# Editing a nanobody against a bacterial HMA domain-containing protein

The target is a bacterial HMA domain-containing protein.

Target sequence: MDENCHIEPAQKNATVEERQTMDTVVLTVWGMGCPNCAARVRNSLLSLYGVIEAYVDHVFGMAQVVFNPELATVEALLLAVARAGNDGRHEYGAQLLR

Starting nanobody, numbered sequentially along the chain: EVQLVESGGGLVQPGGSLRLSCAASGYDSNFDIMGWYRQAPGKGREFVAAISRDGNAGYADSVKGRFTISRDNSKNTVYLQMNSLRAEDTAVYYCAAFKIGPPLQGYWGQGTQVTVSS

Backbone model:
Amino acid sequence: MDENCHIEPAQKNATVEERQTMDTVVLTVWGMGCPNCAARVRNSLLSLYGVIEAYVDHVFGMAQVVFNPELATVEALLLAVARAGNDGRHEYGAQLLR
Amino acid sequence: EVQLVESGGGLVQPGGSLRLSCAASGYDSNFDIMGWYRQAPGKGREFVAAISRDGNAGYADSVKGRFTISRDNSKNTVYLQMNSLRAEDTAVYYCAAFKIGPPLQGYWGQGTQVTVSS
């Protein structure tokens, strides 16, 4: 029986500006215990202007983020992961790996 | 087919050290990222450490300063040096390896037991 709050996956269509320069990073992400946690983190990353795609896996504790480094910094990506836990019930952290 | 084989687990006293190894083999076993995870009884699996092919490493806060991850790319092998071991480090430790791509594709080893007990 699944009693977890369902998190709807966000949809994002990147703008022309966002797509002009693209880089990919891999972050380690901790504090995710279920698929809804992965959806929270993914949605937070996609909410940043400059993020084009985000792939988050709670089993591996990793996020692969495609983004425009002229519009978003790695520090902003790490902060976006942390902010996904600002619901008062979750604490997430991240670190740049590649 | 990819295989990950862990070794080096065992029983150790608090304050002791262990070194874990994991060799990757099989076709196309040159992984972008290798790492270690652990699962204690009654808990979910948690990230311990990971290292990129270029040697950039990330650690869980609970192990920083005590554990060191390294890799030998010529042997497709990742290592975890675990020092100053504590009872709370007791867990099954799993090797993991990853290929970057949409999506990230990951592989697990079968795990090796580490027990820290006086």
């Amino acid at each position: 029986m699944d009693e977890n709050c369902h998190i709807e996956p966000a949809q994002k269509n990147a703008t022309v500006e966002e797509r002009q320069t693209m880089d990919t990073v891999v972050l380690t992400v901790w504090g995710m215990g279920c698929p809804n946690c992965a959806a929270r983190v993914r949605n937070s990353l996609l909410s940043l202007y400059g993020v084009i795609e985000a792939y988050v896996d709670h089993v591996f504790g990793m996020a692969q983020v495609v983004f425009n480094p002229e519009l978003a910094t790695v520090e902003a990506l790490l902060l976006a992961v942390a902010r996904a836990g600002n619901d008062g019930r979750h604490e997430y952290g991240a670190q740049l790996l590649r | 087919e990819v295989q990950l084989v862990e070794s080096g687990g065992g029983l150790v006293q608090p304050g002791g050290s262990l070194r874990l190894s994991c060799a990757a083999s099989g076709y196309d076993s040159n992984f972008d990222i290798m790492g270690w995870y652990r699962q204690a009884p009654g808990k979910g699996r948690e990230f311990v450490a990971a290292i990129s092919r270029d040697g950039n490493a990330g650690y869980a806060d609970s192990v920083k300063g005590r554990f060191t991850i390294s890799r030998d790319n010529s042997k497709n092998t990742v290592y975890l040096q675990m020092n100053s071991l504590r009872a709370e480090d007791t867990a099954v430790y799993y090797c993991a390896a990853f290929k970057i791509g949409p999506p990230l594709q990951g592989y697990w080893g079968q795990g090796t037991q580490v027990t820290v007990s006086s």

All structures and binding changes here are computed predictions, not measurements.

## I33T, Y59I and L104T

Problem: The binder's Ile33 (CDR1) packs against the target's Val26 and Leu97, Tyr59 (CDR2) grazes Gln95, and Leu104 (CDR3) rests on Met62. How do I33T, Y59I and L104T affect the predicted bound state?

Solution: It is greatly destabilised, with no reliable pose to inspect. Two greasy contact residues become small and polar, which may suit this hydrophobic surface poorly. The starting design remains the incumbent, the best so far.

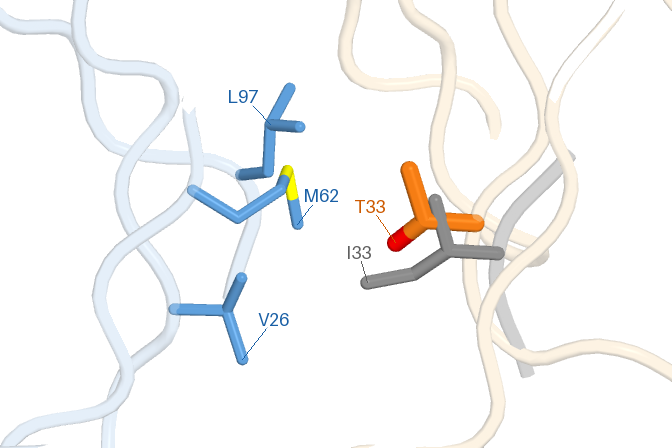
I33T beside Val26, Met62 and Leu97, with the old side chain gray, the new one orange and target residues blue. Throughout, dashed lines are the polar contacts of just the one model drawn; only those that persist from model to model count as bonds in the text.

## S52L, I100N and G101T

Problem: Ser52 in the binder's CDR2 touches the target's Arg98. In CDR3, Ile100 packs against Val26 and the Gly101 backbone hydrogen-bonds to Gln64. With S52L, I100N and G101T, would the modelled complex be more or less stable?

Solution: Less stable, so the incumbent stays. Leu52 adds contact with Leu97, Thr101 keeps the backbone bond, and Asn100 bonds to Gln64 but leaves Val26. Trading hydrophobic packing for a polar contact may be part of the cost.

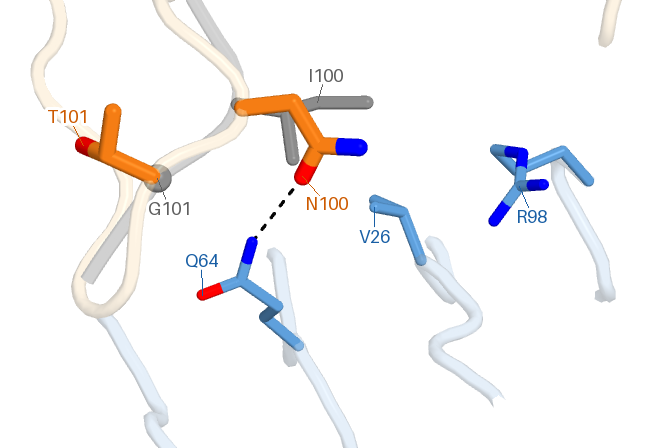
I100N and G101T with the target's Val26, Gln64 and Arg98.

## A57T

Problem: Ala57 in the binder's CDR2 brushes the target's Gln95 and Leu97. Does A57T strengthen predicted binding?

Solution: No, it stays about the same, and the edit is not kept. Thr57 forms a backbone hydrogen bond to Gln95, which may simply replace a bond to water.

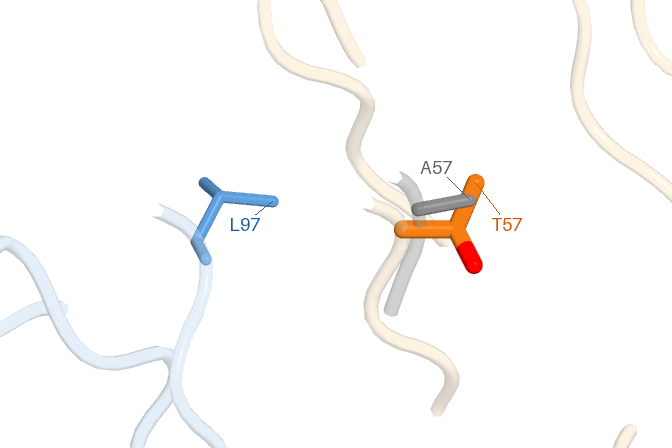
A57T near the target's Leu97.

## D54W and G106L

Problem: The binder's Asp54 (CDR2) has no steady partner, while Gly106 (CDR3) skims the target's Phe60. Is the D54W, G106L variant predicted to bind more tightly than the incumbent?

Solution: No, far less tightly, and both edits are dropped. No dependable pose emerges, so contacts cannot explain the loss. Leucine might crowd Phe60, or either edit might distort its loop.

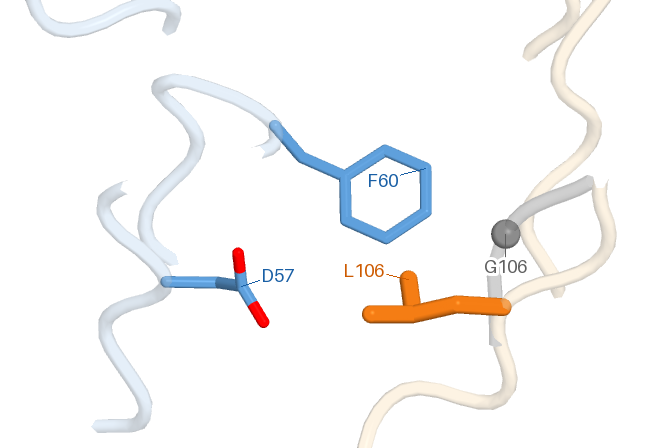
G106L with the target's Asp57 and Phe60.

## N56S, P102G and L104I

Problem: The binder's Asn56 (CDR2) lightly touches the target's Leu97 and Arg98. In CDR3, Pro102 lies against Tyr55 and Leu104 against Met62. Would N56S, P102G and L104I be a predicted gain or loss for binding?

Solution: A gain, making this variant the incumbent. Ser56 remains peripheral, the Gly102 backbone bonds to Gln64, and Ile104 spreads across Tyr55, Asp57, Met62 and Ala63. The binder's Ala96 also meets Phe60. A more flexible loop may let isoleucine settle onto the target's strands, though no edit is tested alone.

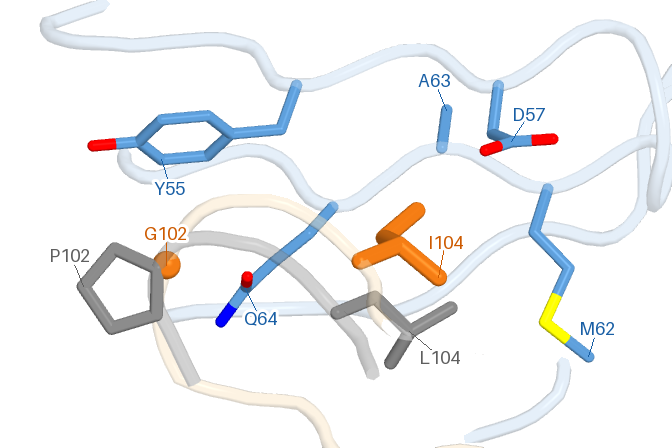
L104I and P102G with the target's Tyr55, Asp57, Met62, Ala63 and Gln64.

## I33V, G58H and Y107F

Problem: The binder's Ile33 contacts the target's Val26 and Leu97. Gly58 (CDR2) grazes Gln95 and Leu97, and Tyr107 (CDR3) grazes Phe60. What do I33V, G58H and Y107F do to the modelled bound state?

Solution: They destabilise it sharply, and the incumbent stands. The shorter Val33 keeps Leu97 but loses Val26, while Phe107 stays marginal. His58 packs and hydrogen-bonds with Thr28 and Gln95, so the contacts do not readily explain so large a drop.

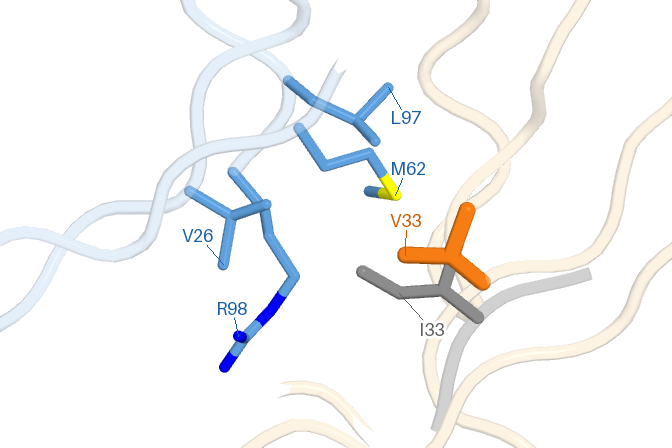
I33V with the target's Val26, Met62, Leu97 and Arg98.

## G102L and P103L

Problem: In the binder's CDR3, the Gly102 backbone bonds to the target's Gln64 and Pro103 leans on Tyr55. Would G102L and P103L make the predicted complex more or less stable?

Solution: Much less stable, so neither is kept. Leu103 still meets Tyr55, but Leu102 loses the hydrogen bond. Ile104 trades Ala63 for Gln64, Ile100 leaves Gln64, and Ala96 leaves Phe60. The added bulk seems to shift the whole loop.

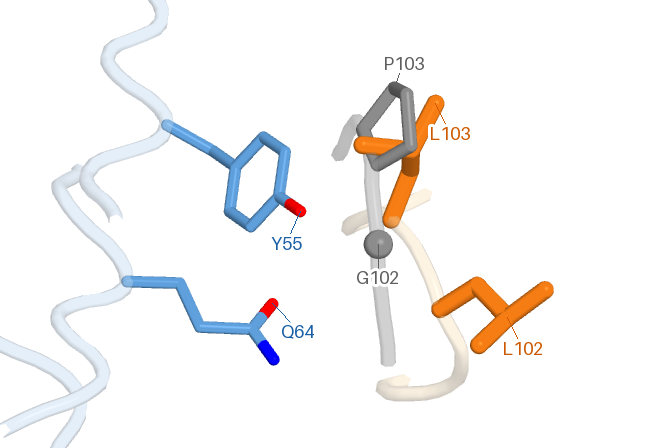
P103L and G102L beside the target's Tyr55 and Gln64.

## D32G, Y59M and F98Y

Problem: The binder's Asp32 (CDR1) brushes the target's Arg98, the Tyr59 backbone bonds to Gln95, and Phe98 (CDR3) packs against Phe60 and Met62. Are D32G, Y59M and F98Y expected to strengthen binding?

Solution: No, predicted binding is far weaker, and the incumbent holds. Met59 and Tyr98 preserve the old contacts, while Gly32 has none that persist. Removing a negative charge near Arg98 could hurt, as could putting a hydroxyl in a greasy patch.

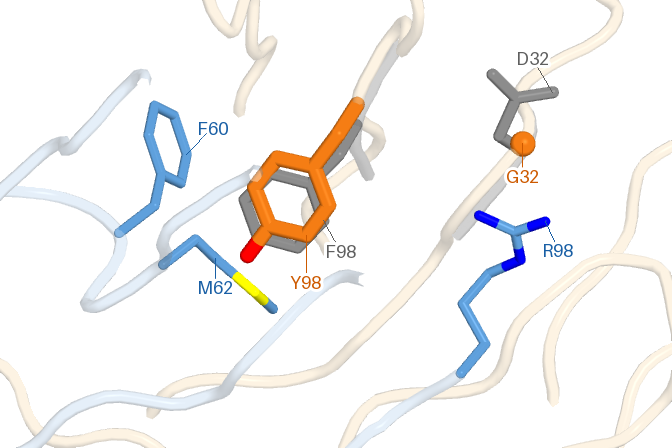
F98Y and D32G with the target's Phe60, Met62 and Arg98.

## S52Y, A96F and P103F

Problem: The binder's Ser52 touches the target's Arg98, while Ala96 and Pro103 in CDR3 touch Phe60 and Tyr55, respectively. Does the S52Y, A96F, P103F variant bind more tightly than the incumbent in the prediction?

Solution: No, far less tightly, and it is discarded. The binder cannot be placed with confidence. Aromatic rings may overfill sites that compact residues already reach, although the culprit is unknown.

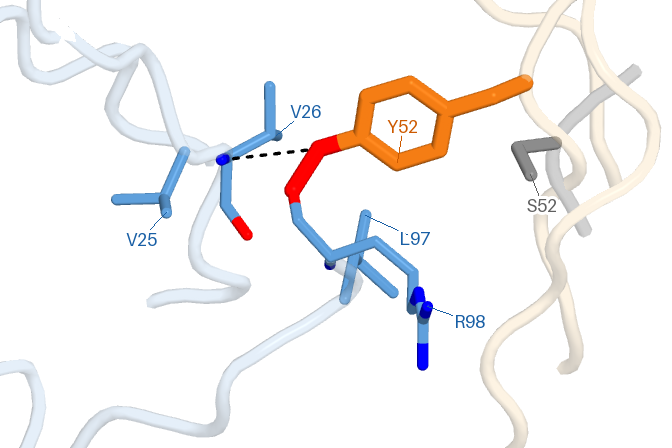
S52Y near the target's Val25, Val26, Leu97 and Arg98.

## A57T and P103G

Problem: The binder's Ala57 just reaches the target's Leu97, and Pro103 rests on Tyr55. Would A57T with P103G be a computed gain or loss for binding?

Solution: A gain, and both edits enter the incumbent. Thr57 remains marginal. The backbone bond to Gln64 passes from Gly101 and Gly102 to Gly103, Ile104 gains Gln64, and Ala96 loses Phe60. Since A57T alone was neutral on the starting design, a freer CDR3 is the likelier cause.

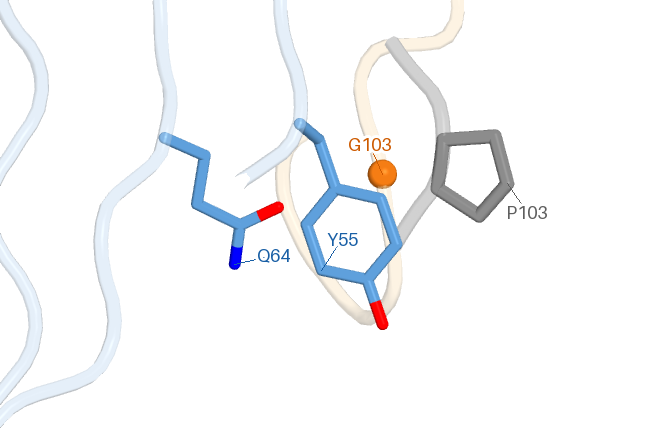
P103G beside the target's Tyr55 and Gln64.

## I33L and G102V

Problem: The binder's Ile33 sits against the target's Val26 and Leu97, and Gly102 now only skims Tyr55 and Gln64. How would you characterise the predicted impact of I33L and G102V on the bound state?

Solution: It is destabilised, so the incumbent stays. Leu33 swaps Val26 for Met62, Val102 packs against Tyr55, and Gly101 regains its bond to Gln64. These contacts do not clearly explain the loss, but valine may restrict a turn that suits glycine.

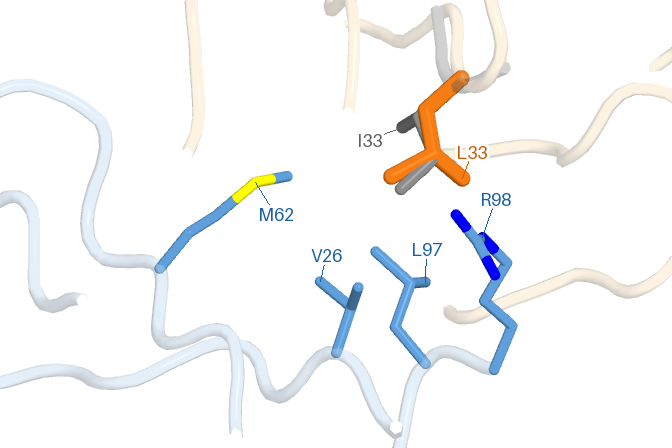
I33L with the target's Val26, Met62, Leu97 and Arg98.

## F98I

Problem: The binder's Phe98 packs against the target's Phe60 and Met62. With F98I, would the modelled complex be more or less stable?

Solution: More stable, and this variant becomes the incumbent. Ile98 keeps both partners. Ala96 regains Phe60, Ile33 moves from Val26 to Met62, and Ile104 gains Asp57, while Gly103 and Ile104 let go of Gln64. A smaller hydrophobic side chain probably lets its neighbours close around the patch.

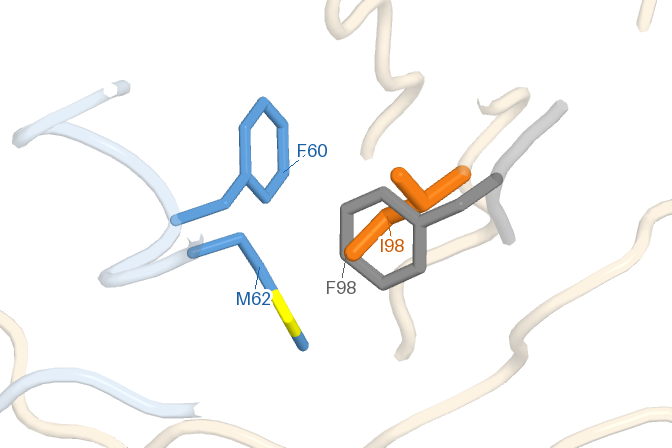
F98I against the target's Phe60 and Met62.

## S29G and I100L

Problem: The binder's Ser29 (CDR1) makes no lasting contact, while Ile100 packs against the target's Val26 and Gln64. Do S29G and I100L strengthen predicted binding?

Solution: No, it stays about the same, and the incumbent is retained. Gly29 also lacks a partner, and Leu100 only brushes Val26, Gln64 and Arg98. Snug packing at position 100 appears dispensable here.

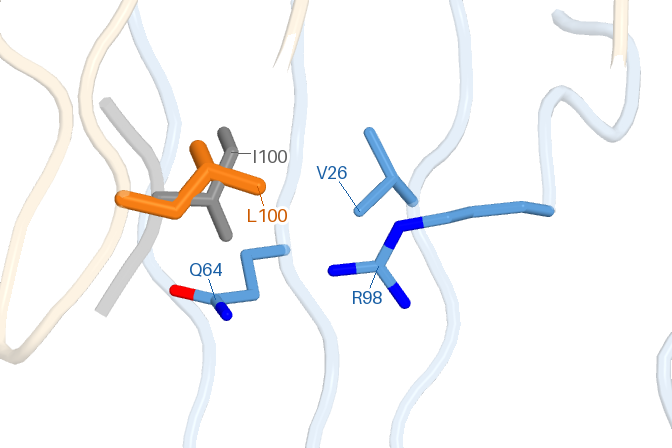
I100L with the target's Val26, Gln64 and Arg98.

## S56R, G101A and G106A

Problem: The binder's Ser56 grazes the target's Leu97 and Arg98, Gly101 grazes Gln64, and Gly106 grazes Phe60. Is the S56R, G101A, G106A variant expected to bind more tightly than the incumbent?

Solution: No, far less tightly, so it is set aside. Arg56 packs against Leu96 and Leu97, Ala101 loses contact, and Ala106 presses on Phe60. New contacts form elsewhere, but the binder's Ile33, Ser52 and Ala96 lose Met62, Arg98 and Phe60, respectively. Positive charge near Arg98, or the loss of two loop glycines, may shift the pose.

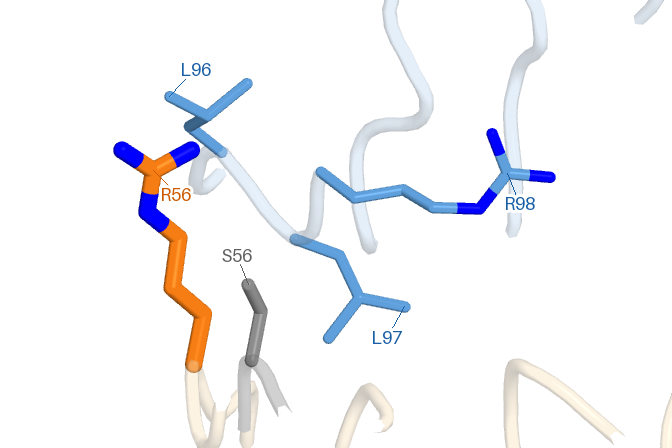
S56R near the target's Leu96, Leu97 and Arg98.

## A96W

Problem: The binder's Ala96 nestles against the target's Phe60. Would A96W be a predicted gain or loss for binding?

Solution: A large loss, leaving the incumbent in place. Trp96 reaches both Phe60 and Met62, and framework Arg45 gains packing and a hydrogen bond to the backbone of the target's Val59. Despite these additions, the ring probably intrudes on space Phe60 needs, consistent with the earlier A96F variant.

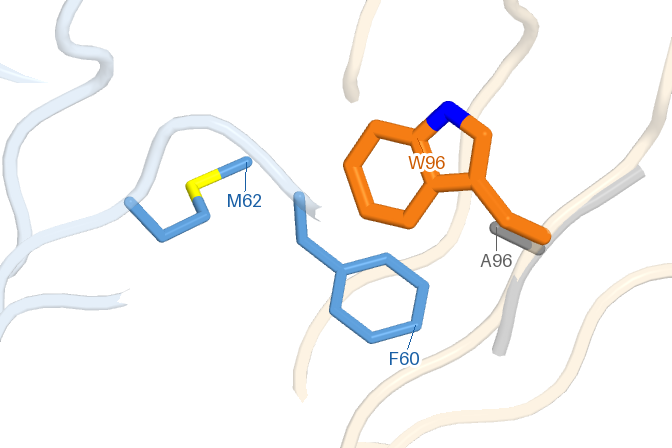
A96W against the target's Phe60 and Met62.

## I100L and Q105T

Problem: In the binder's CDR3, Ile100 contacts the target's Val26 and Gln64, while Gln105 has no steady partner. What do I100L and Q105T do to the computed bound state?

Solution: It is essentially unaltered, and neither edit is kept. Leu100 again sits loosely by Val26 and Gln64, and Thr105 stays unengaged. Both positions seem to tolerate these modest changes.

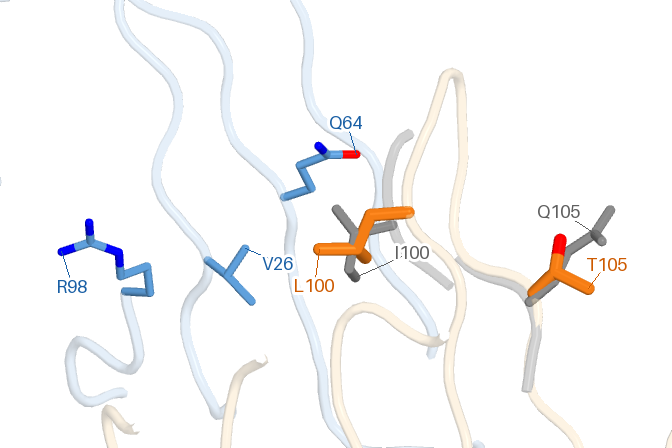
I100L and Q105T with the target's Val26, Gln64 and Arg98.

## What this target wants from a binder

The best design carries N56S, A57T, F98I, P102G, P103G and L104I. It is predicted to bind far better than the start, with a confidently modelled interface.

Final sequence: EVQLVESGGGLVQPGGSLRLSCAASGYDSNFDIMGWYRQAPGKGREFVAAISRDGSTGYADSVKGRFTISRDNSKNTVYLQMNSLRAEDTAVYYCAAIKIGGGIQGYWGQGTQVTVSS

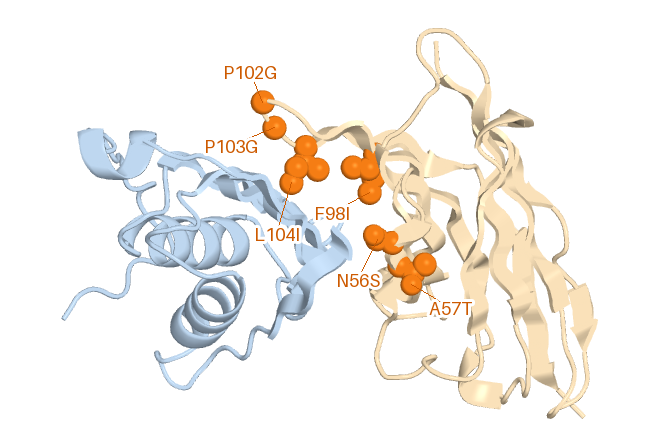
The whole final complex, with the target pale blue, the binder pale orange and side chains that differ from the start as orange spheres.

The predictions favor a close hydrophobic fit around the target's loop residue Phe60 and strand residue Met62. The binder surrounds Phe60 with small Ala96, aliphatic Ile98 and the framework aromatics Tyr37 and Trp108, with Tyr37 also bonding to its backbone. Single edits give the firmest lessons: isoleucine is preferred over phenylalanine at 98, and alanine over tryptophan at 96.

Across the target's strands, the predictions favor medium-sized hydrophobic residues. Binder Ile104 covers Tyr55, Asp57, Met62 and Ala63, Ile33 spans Met62 and Leu97, and position 100 accepts isoleucine or leucine near Val26. Framework Phe47 covers Thr28. Small Ala50 and Ser52 meet Leu97 and Arg98, Asp32 forms a salt bridge with Arg98, and the Tyr59 backbone bonds to Gln95.

Grouped edits give more tentative advice: keep glycines at binder positions 101 to 103 and 106, retain Ile33, and avoid bulk at 52 or positive charge at 56. Extra contacts alone do not reliably improve predicted binding.